# Fitting a helical minibinder to a bacterial START domain

The target is a bacterial protein annotated as containing a coenzyme Q-binding COQ10 START domain. The site lies mostly on the face of a beta sheet, where hydrophobic side chains sit among charged ones, and extends to a neighboring helix.

The target sequence: MSLPPCRIEASDELFIAAPPHRVWQLLRRMDRWDRWNPHVRMLSARPALNPQRFWWKVSGIRFQSEITAERPTRTLQWRSIGRGLVATRSWLLLSEGEGTRIITHADVEGLALAIRPTASERLLRLRTRQVLAALRAAAESPQELVRAN

The starting binder, 72 residues long, approached it with two helices: MSEKEKKKAKLRKIMKKLLKIYRKLKKQLAEVQAKGKSKKNMKKIFDLQSQINAVFKAMNSVQDMLDDLDNQ

In silico complex, binder last:
């Protein structure tokens, strides 16, 4: 007899008044995420030997992550492992006028979620909305701010 | 218009419909989540999340088809 599945998910979308290639540049430069997303910290100061892998803290949890699917300016997906959690986050970028409709979906599994599954799901929803808002703010800012760091 | 461009136009139309459905489901989910934690509401939340995931996967499939056409 197994324990109930310990899985949470969140999905959200946002319009960004910037073209898909600019949104993509921010999204894909994993080594610069903490320049615009206050809820993450990158743990490598230089590009990894494998550019598909990155190490970071997200909401205080250390993750090792790997890009598992990529179509430039269109889709990005990665898998993250840390603290007994396995997470997948997927991104879809759609052209909308001169801007971008961005859609993201996160799926997190792990036995640690069983302790407070409702609170964990609410935090995932909050962080998902927050990453979209931070990405929009960065993408709609003057390009000099994005490049200054 | 070529057959490739006709197929792309149909796929883009499908994508617009999927995005409208996605937004509608997201709105419904937010409304149910605001109502609190009854058994009925929790079941509805689960059902809406499953539908949203299915629509997201459908949108990704349509985007894959569009991208594949561009690579022919």
């Amino acid at each position: 007899m197994s324990l109930p599945p310990c899985r949470i998910e969140a999905s959200d979308e946002l319009f960004i008044a910037a073209p898909p290639h600019r949104v993509w540049q921010l999204l894909r430069r994993m080594d610069r995420w903490d320049r615009w997303n206050p809820h993450v910290r990158m743990l490598s100061a230089r590009p990894a030997l494998n550019p598909q892998r990155f190490w970071w803290k997200v909401s205080g949890i250390r993750f090792q992550s790997e890009i598992t699917a990529e179509r430039p300016t269109r889709t990005l997906q990665w898998r993250s492992i840390g603290r007994g959690l396995v997470a997948t986050r997927s991104w879809l970028l759609l052209s909308e006028g001169e801007g971008t409709r961005i859609i993201t979906h996160a799926d997190v599994e792990g036995l640690a979620l069983a302790i407070r599954p409702t609170a964990s799901e609410r935090l995932l929803r909050l962080r998902t909305r927050q990453v979209l808002a931070a990405l929009r703010a960065a993408a709609e800012s003057p390009q000099e701010l994005v490049r200054a760091n | 218009m070529s057959e490739k461009e006709k197929k792309k136009a149909k796929l883009r139309k499908i994508m617009k419909k999927l995005l409208k459905i996605y937004r509608k489901l997201k709105k419904q989910l937010a409304e149910v989540q605001a109502k609190g934690k009854s058994k009925k509401n929790m079941k509805k939340i689960f059902d809406l999340q499953s539908q949203i995931n299915a629509v997201f996967k459908a949108m990704n499939s349509v985007q894959d088809m569009l991208d594949d056409l561009d690579n022919q």

Every structure and change in binding described here was predicted, and none was measured. Each step made substitutions in the parent sequence, meaning the best binder so far, and only an improvement replaced that parent.

## The borders of the sheet

The first step changed glutamine 49 to arginine, and the variant's estimated affinity was lower than the parent's. On the binder's second helix, Gln49 had hydrogen bonded to target Glu121. Arginine made a salt bridge there and touched target Glu9, but it also brought positive charge near target Arg125, and binder Gln33 lost contact with that residue. Repulsion may have outweighed the new pairing.

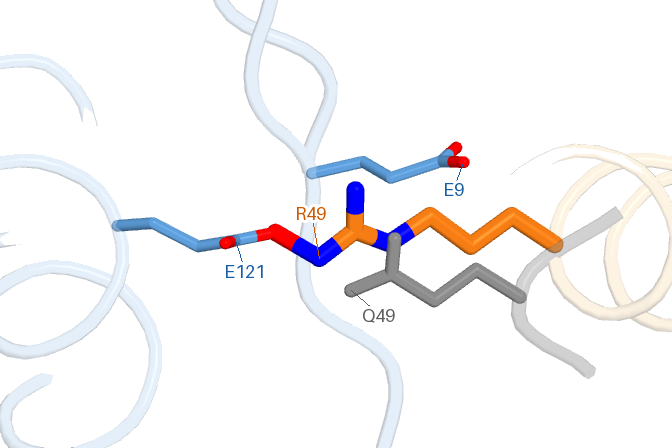
Glutamine 49 to arginine beside target Glu9 and Glu121, with the old side chain gray, the new one orange and target residues blue. Here and below, any dashes link polar atoms that lie close in one sampled model; a bond that most other predictions lack is treated as absent in the text.

Next came leucine 19 to lysine, on the first helix, which gave a far looser binder in the prediction. Leu19 had rested against target Arg101. The variant could not be docked reliably, so it offered no contacts to inspect, though a positive charge beside that arginine is a plausible cause.

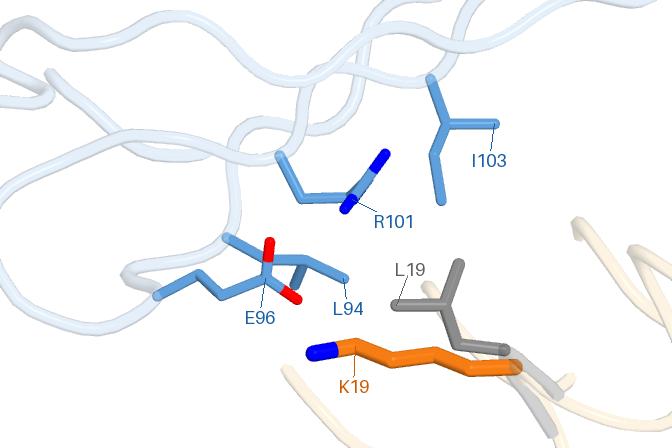
Leucine 19 to lysine near target Leu94, Glu96, Arg101 and Ile103.

Methionine 59 to glutamate, paired with aspartate 68 to glutamate, was computed to be severely detrimental. Met59 had lain against target Ile103, while Asp68 formed a salt bridge with target Arg71. Again no trustworthy complex emerged. Putting a charge against a hydrophobic surface seems the likelier problem, since position 68 kept its charge, but neither substitution was tested alone.

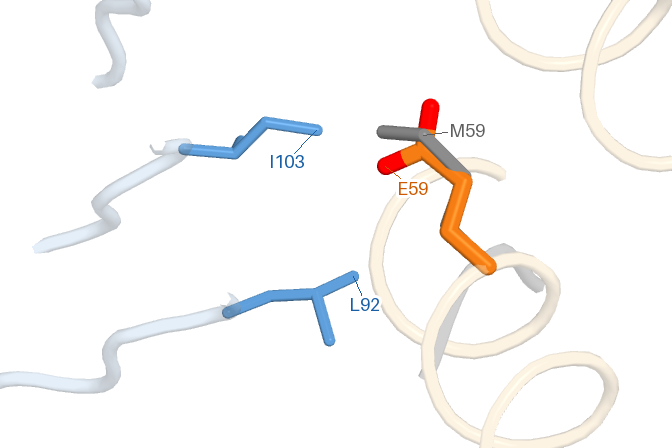
Methionine 59 to glutamate near target Leu92 and Ile103.

## The target's helix and the middle of the sheet

With glutamine 33 to tyrosine, predicted binding improved. Gln33, on the first helix, had simply leaned on target Arg125. Tyrosine packed against both Arg125 and Glu121 and hydrogen bonded to each, while binder Gln49 gained a hydrogen bond to the backbone of target Glu9. A broad ring with a polar tip probably suits these long, charged side chains. Tyr33 was carried forward.

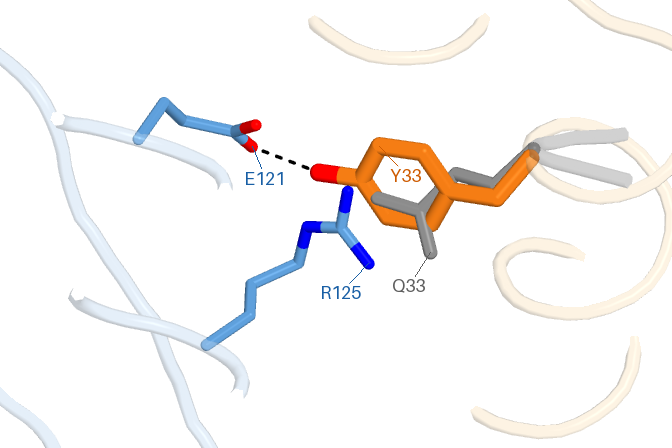
Glutamine 33 to tyrosine beside target Glu121 and Arg125.

Applied to this new parent, asparagine 60 to isoleucine favored binding in the model. Asn60, on the second helix, had only grazed target Thr75 and Leu92, whereas isoleucine settled against Leu92. Replacing a polar amide with a hydrocarbon likely made a better neighbor for that leucine. Ile60 joined the parent sequence.

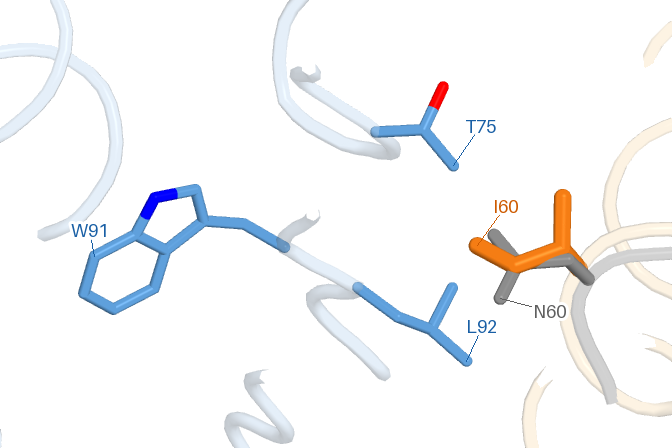
Asparagine 60 to isoleucine near target Thr75, Trp91 and Leu92.

For tyrosine 22 to tryptophan, estimated affinity stayed close to the parent's. From the first helix, Tyr22 had covered target Ser11, Asp12, Glu13 and Ile103, hydrogen bonding to Ser11 and the Asp12 backbone. Tryptophan covered the same residues without those bonds, and binder Lys26 lost its salt bridge to Asp12. Aromatic coverage apparently mattered more than the polar details. Tyrosine stayed.

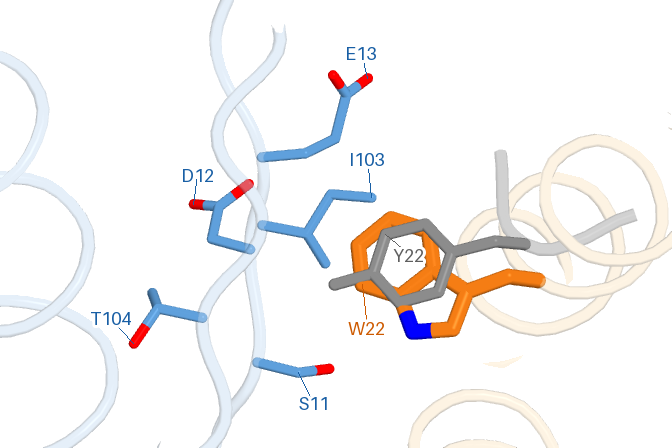
Tyrosine 22 to tryptophan over target Ser11, Asp12, Glu13 and Ile103.

The next step combined phenylalanine 56 to valine with methionine 59 to serine, and the result was predicted to bind far more loosely. Phe56 had spanned target Ser90, Ile103 and His105, and valine no longer reached Ser90. Met59 had lain on target Leu92 and Ile103, while serine only brushed Leu92. Shrinking both probably left the center of the interface poorly filled, although their separate costs are unknown.

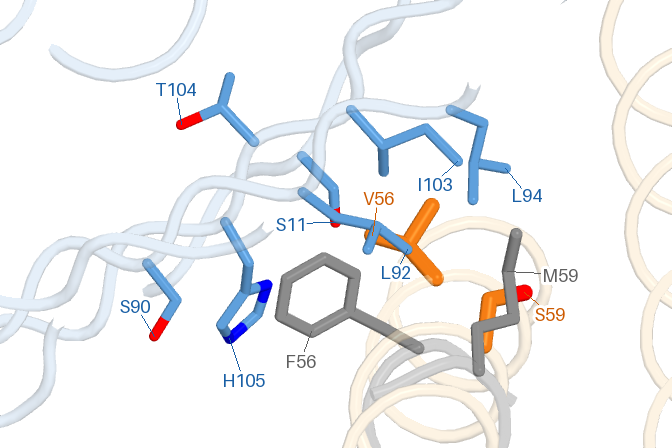
Phenylalanine 56 to valine and methionine 59 to serine over target Ser90, Leu92, Ile103 and His105.

## Around the central patch

Leucine 19 to valine with serine 50 to lysine was computed to be inconsequential. Valine gave up leucine's contact with target Arg101 and only skimmed target Leu94. Ser50 had scarcely met target Glu9, and lysine found no lasting partner. Position 19 thus seemed able to take a smaller hydrophobic residue, suggesting that lysine's earlier trouble came from its charge.

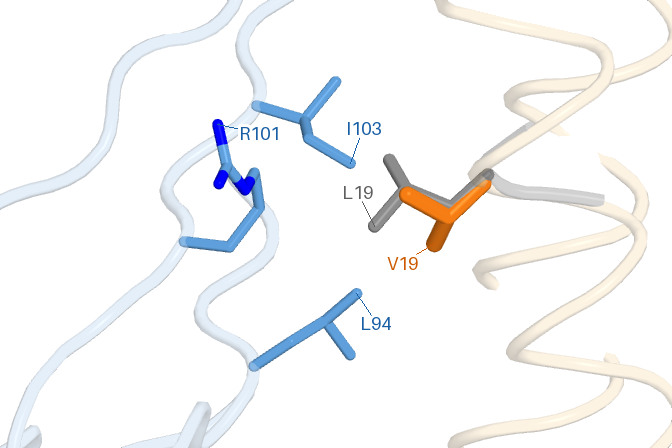
Leucine 19 to valine near target Leu94, Arg101 and Ile103.

With tyrosine 33 back to glutamine and glutamine 49 to asparagine, predicted binding held steady. Gln33 kept a hydrogen bond to target Glu121 and still leaned on Arg125. Asn49 touched target Glu9 but lost the hydrogen bonds to its backbone and to Glu121. Meanwhile, binder Phe56 gained contact with target Trp91 and Leu92. Given tyrosine's earlier benefit, the contacts do not fully explain this tie, and that benefit may depend on context.

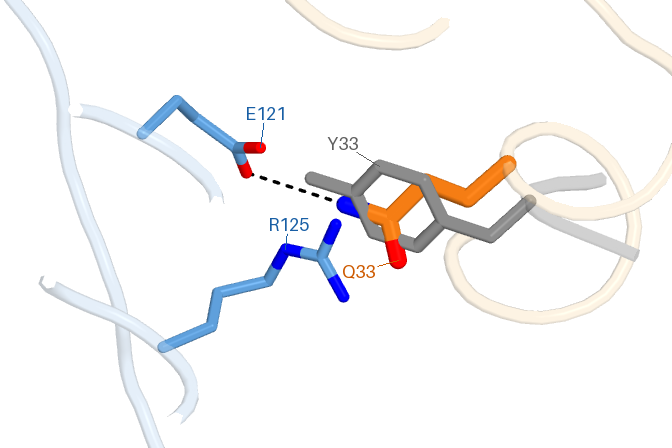
Tyrosine 33 to glutamine beside target Glu121 and Arg125.

Introduced alone, tyrosine 22 to asparagine disfavored binding in the model. The small amide hardly reached target Glu13 and abandoned the ring's contacts with Ser11, Asp12 and Ile103. Binder Lys26 also lost its packing on Ser11 and Asp12. Read alongside the tryptophan result, this suggests that position 22 needs a large, flat side chain.

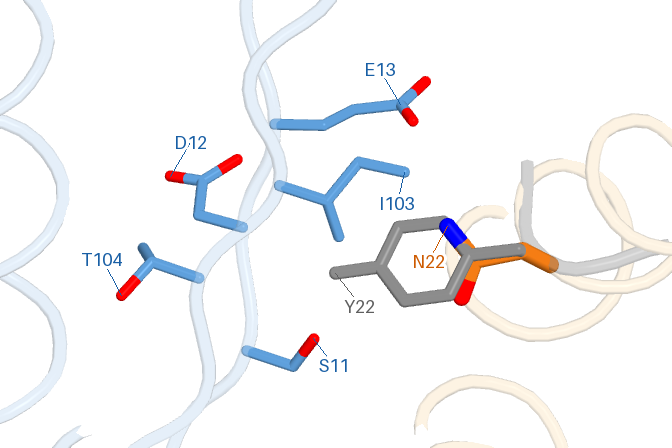
Tyrosine 22 to asparagine over target Ser11, Asp12, Glu13 and Ile103.

The lysine 26 to methionine variant had an estimated affinity near the parent's. One helical turn from binder Tyr22, lysine had formed a salt bridge with target Asp12 and a hydrogen bond to the Ser11 backbone. Methionine kept only the packing against Ser11. Those polar interactions may be worth little once the cost of stripping away water is paid. Lysine remained.

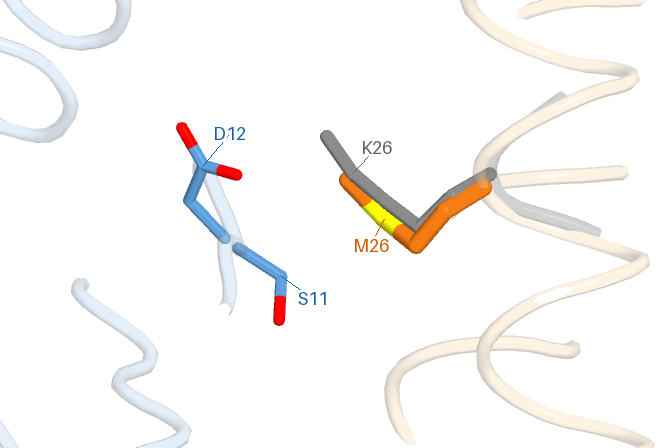
Lysine 26 to methionine beside target Ser11 and Asp12.

## The charged ends of the site

Lysine 37 to isoleucine and glutamine 63 to lysine were evaluated together, giving a looser predicted binder. In the binder's loop, isoleucine packed against target Thr118, which Lys37 had only grazed. On the second helix, Lys63 kept glutamine's contacts with target Arg74 and Leu92 and added Leu94, but placed its charge near Arg74. That repulsion is a reasonable suspect, though the pairing leaves it unproven.

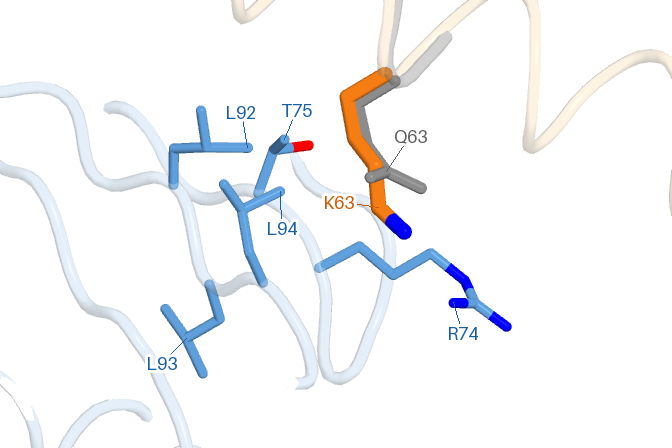
Glutamine 63 to lysine near target Arg74, Leu92 and Leu94.

Arginine 23 to aspartate with glutamine 49 to tyrosine made little computed difference. Position 23, on the first helix, lost its salt bridging to target Glu13 and Glu96 and now set a negative charge near Glu13, but it no longer repelled target Arg101. Tyr49 kept the hydrogen bond to the target's Glu9 backbone and reached Ala10, while losing the bond to Glu121. Gains and losses may have canceled, and neither substitution was kept.

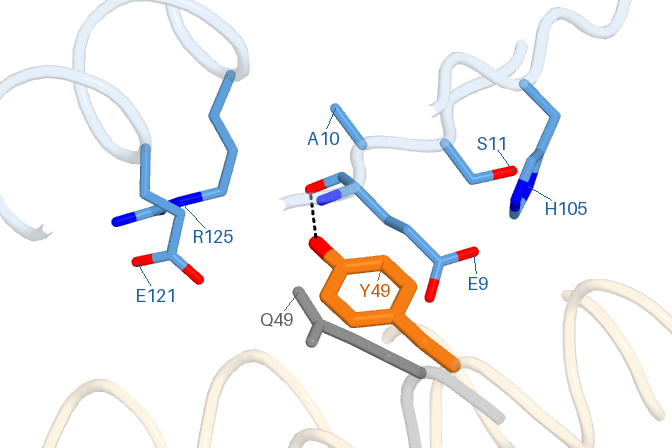
Glutamine 49 to tyrosine near target Glu9, Ala10 and Glu121.

With serine 50 to glycine, modelled binding was essentially unchanged. Both residues made only glancing contact with target Glu9. Glycine can destabilize a helix, but no penalty was evident here, and the position appeared to contribute little to the interface.

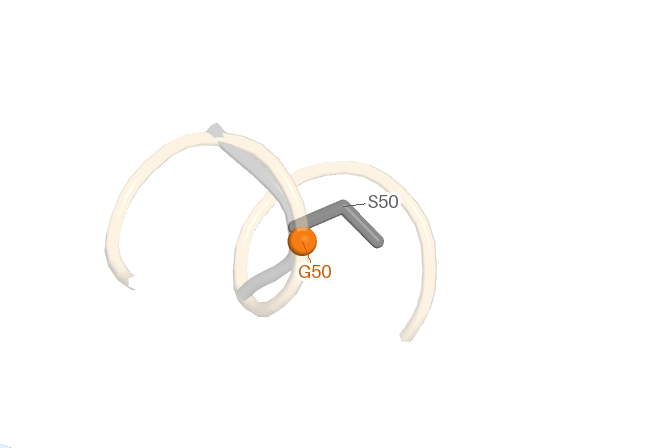
Serine 50 to glycine, with no target residue close enough to be drawn.

Applied together, phenylalanine 46 to lysine and glutamine 63 to serine favored binding in the prediction. Phe46, on the second helix, had lacked a stable partner, whereas lysine formed a salt bridge with target Glu121. Serine largely withdrew from target Arg74 and Leu92, and binder Asp70 gained a salt bridge to Arg74, perhaps because there was more room. Either substitution could have supplied the benefit, and both entered the parent sequence.

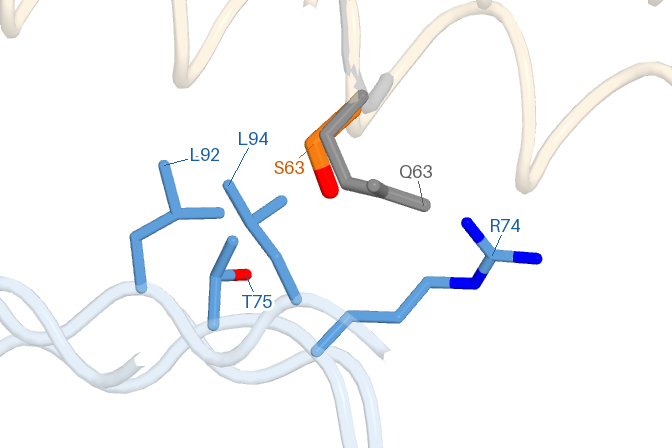
Glutamine 63 to serine near target Arg74, Thr75 and Leu92.

## Along the binder's helices

For leucine 19 to phenylalanine with tyrosine 33 to arginine, estimated affinity was similar to the updated parent's. Phe19 extended leucine's contact with target Arg101 to include Glu13 and Ile103. Arg33 replaced the hydrogen bond to target Glu121 with a salt bridge, but brought like charge close to Arg125. The added packing might have offset that repulsion, or both substitutions might have been harmless.

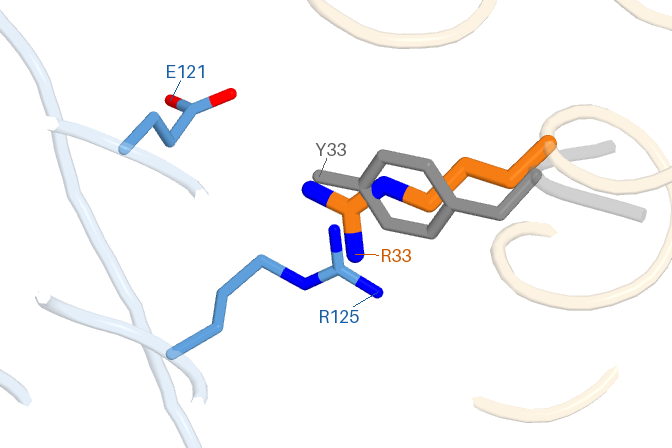
Tyrosine 33 to arginine beside target Glu121 and Arg125.

Isoleucine 60 to valine gave a binder predicted to be about as tight as the parent. Isoleucine had packed against target Thr75 and Leu92, which the shorter valine only brushed, and binder Lys46 lost its salt bridge to target Glu121. Since asparagine had fared worse than isoleucine, hydrophobic character may count for more here than a snug fit.

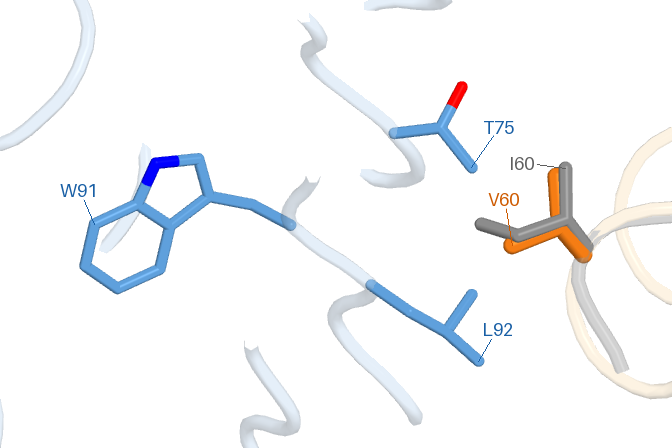
Isoleucine 60 to valine near target Thr75, Trp91 and Leu92.

Arginine 23 to phenylalanine plus aspartate 64 to asparagine had a negligible computed effect. Phe23 traded the salt bridge to target Glu13 for packing against Glu13 and Arg101, removing the repulsion from the latter. Asn64 lost its salt bridge to target Arg71 but kept the packing and backbone hydrogen bond. Binder Asp67 and Asp68 still paired with that arginine, which may have cushioned the loss.

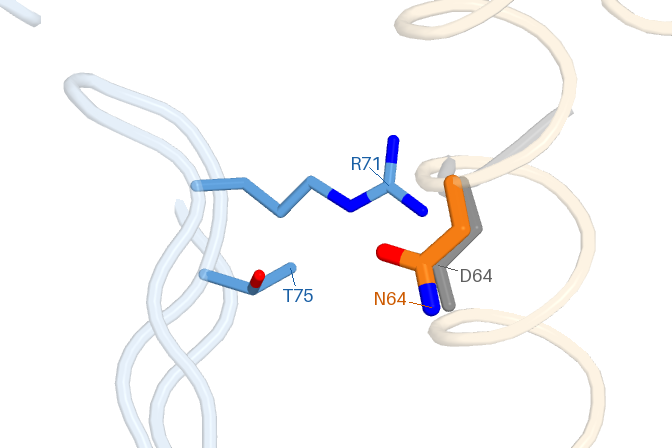
Aspartate 64 to asparagine beside target Arg71 and Thr75.

With glutamine 49 to methionine and leucine 66 to phenylalanine, predicted binding stayed level. Methionine still touched target Glu9 but gave up glutamine's hydrogen bonds, and binder Lys46 again lost its bridge to target Glu121. On the second helix, Phe66 scarcely reached target Arg74, just like leucine. The hydrogen bonds at position 49 looked dispensable, and the parent was retained.

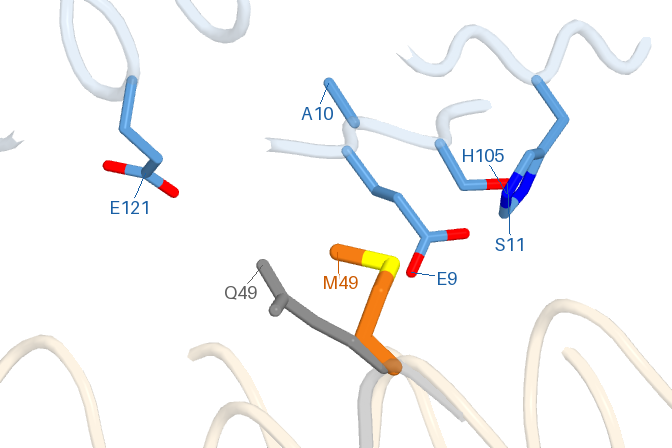
Glutamine 49 to methionine near target Glu9, His105 and Glu121.

## The whole interface

The best design carried glutamine 33 to tyrosine, phenylalanine 46 to lysine, asparagine 60 to isoleucine and glutamine 63 to serine. It was predicted to bind far better than the starting binder, with a confidently modelled interface.

Its sequence: MSEKEKKKAKLRKIMKKLLKIYRKLKKQLAEVYAKGKSKKNMKKIKDLQSQINAVFKAMISVSDMLDDLDNQ

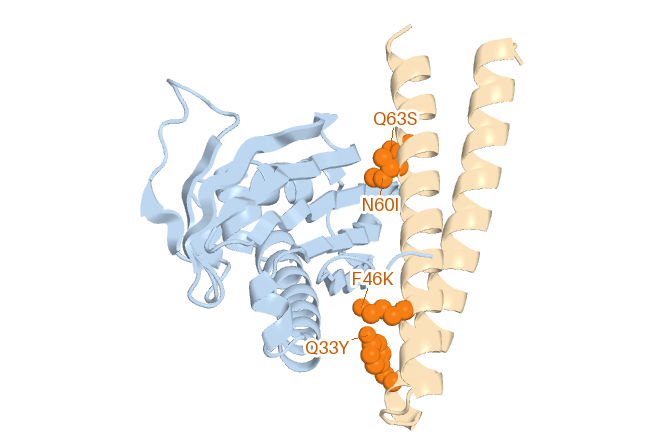
The final complex, with the target pale blue, the binder pale orange and the side chains that differ from the start as orange spheres.

The predictions favor a well-filled center over target Leu92, Ile103 and His105. That means keeping bulky hydrophobic residues such as binder Phe56 and Met59, with isoleucine or valine at 60. They also favor a large aromatic at binder position 22 and a hydrophobic residue, of flexible size, at 19.

At the edges, they favor binder Tyr33 against target Glu121 and Arg125, although glutamine and arginine were tolerated in combinations. Binder Lys46 and Ser63 are supported as a pair, with acidic residues nearby facing target Arg71 and Arg74. Individual salt bridges often seemed expendable, and binder positions 23, 26 and 50 were forgiving.

The predictions argue against a small residue at binder position 22, shrinking 56 and 59 together, and probably a charge at 59. They also discourage lysine at 19, arginine at 49 and possibly lysine at 63, each of which would put positive charge beside one of the target's arginines.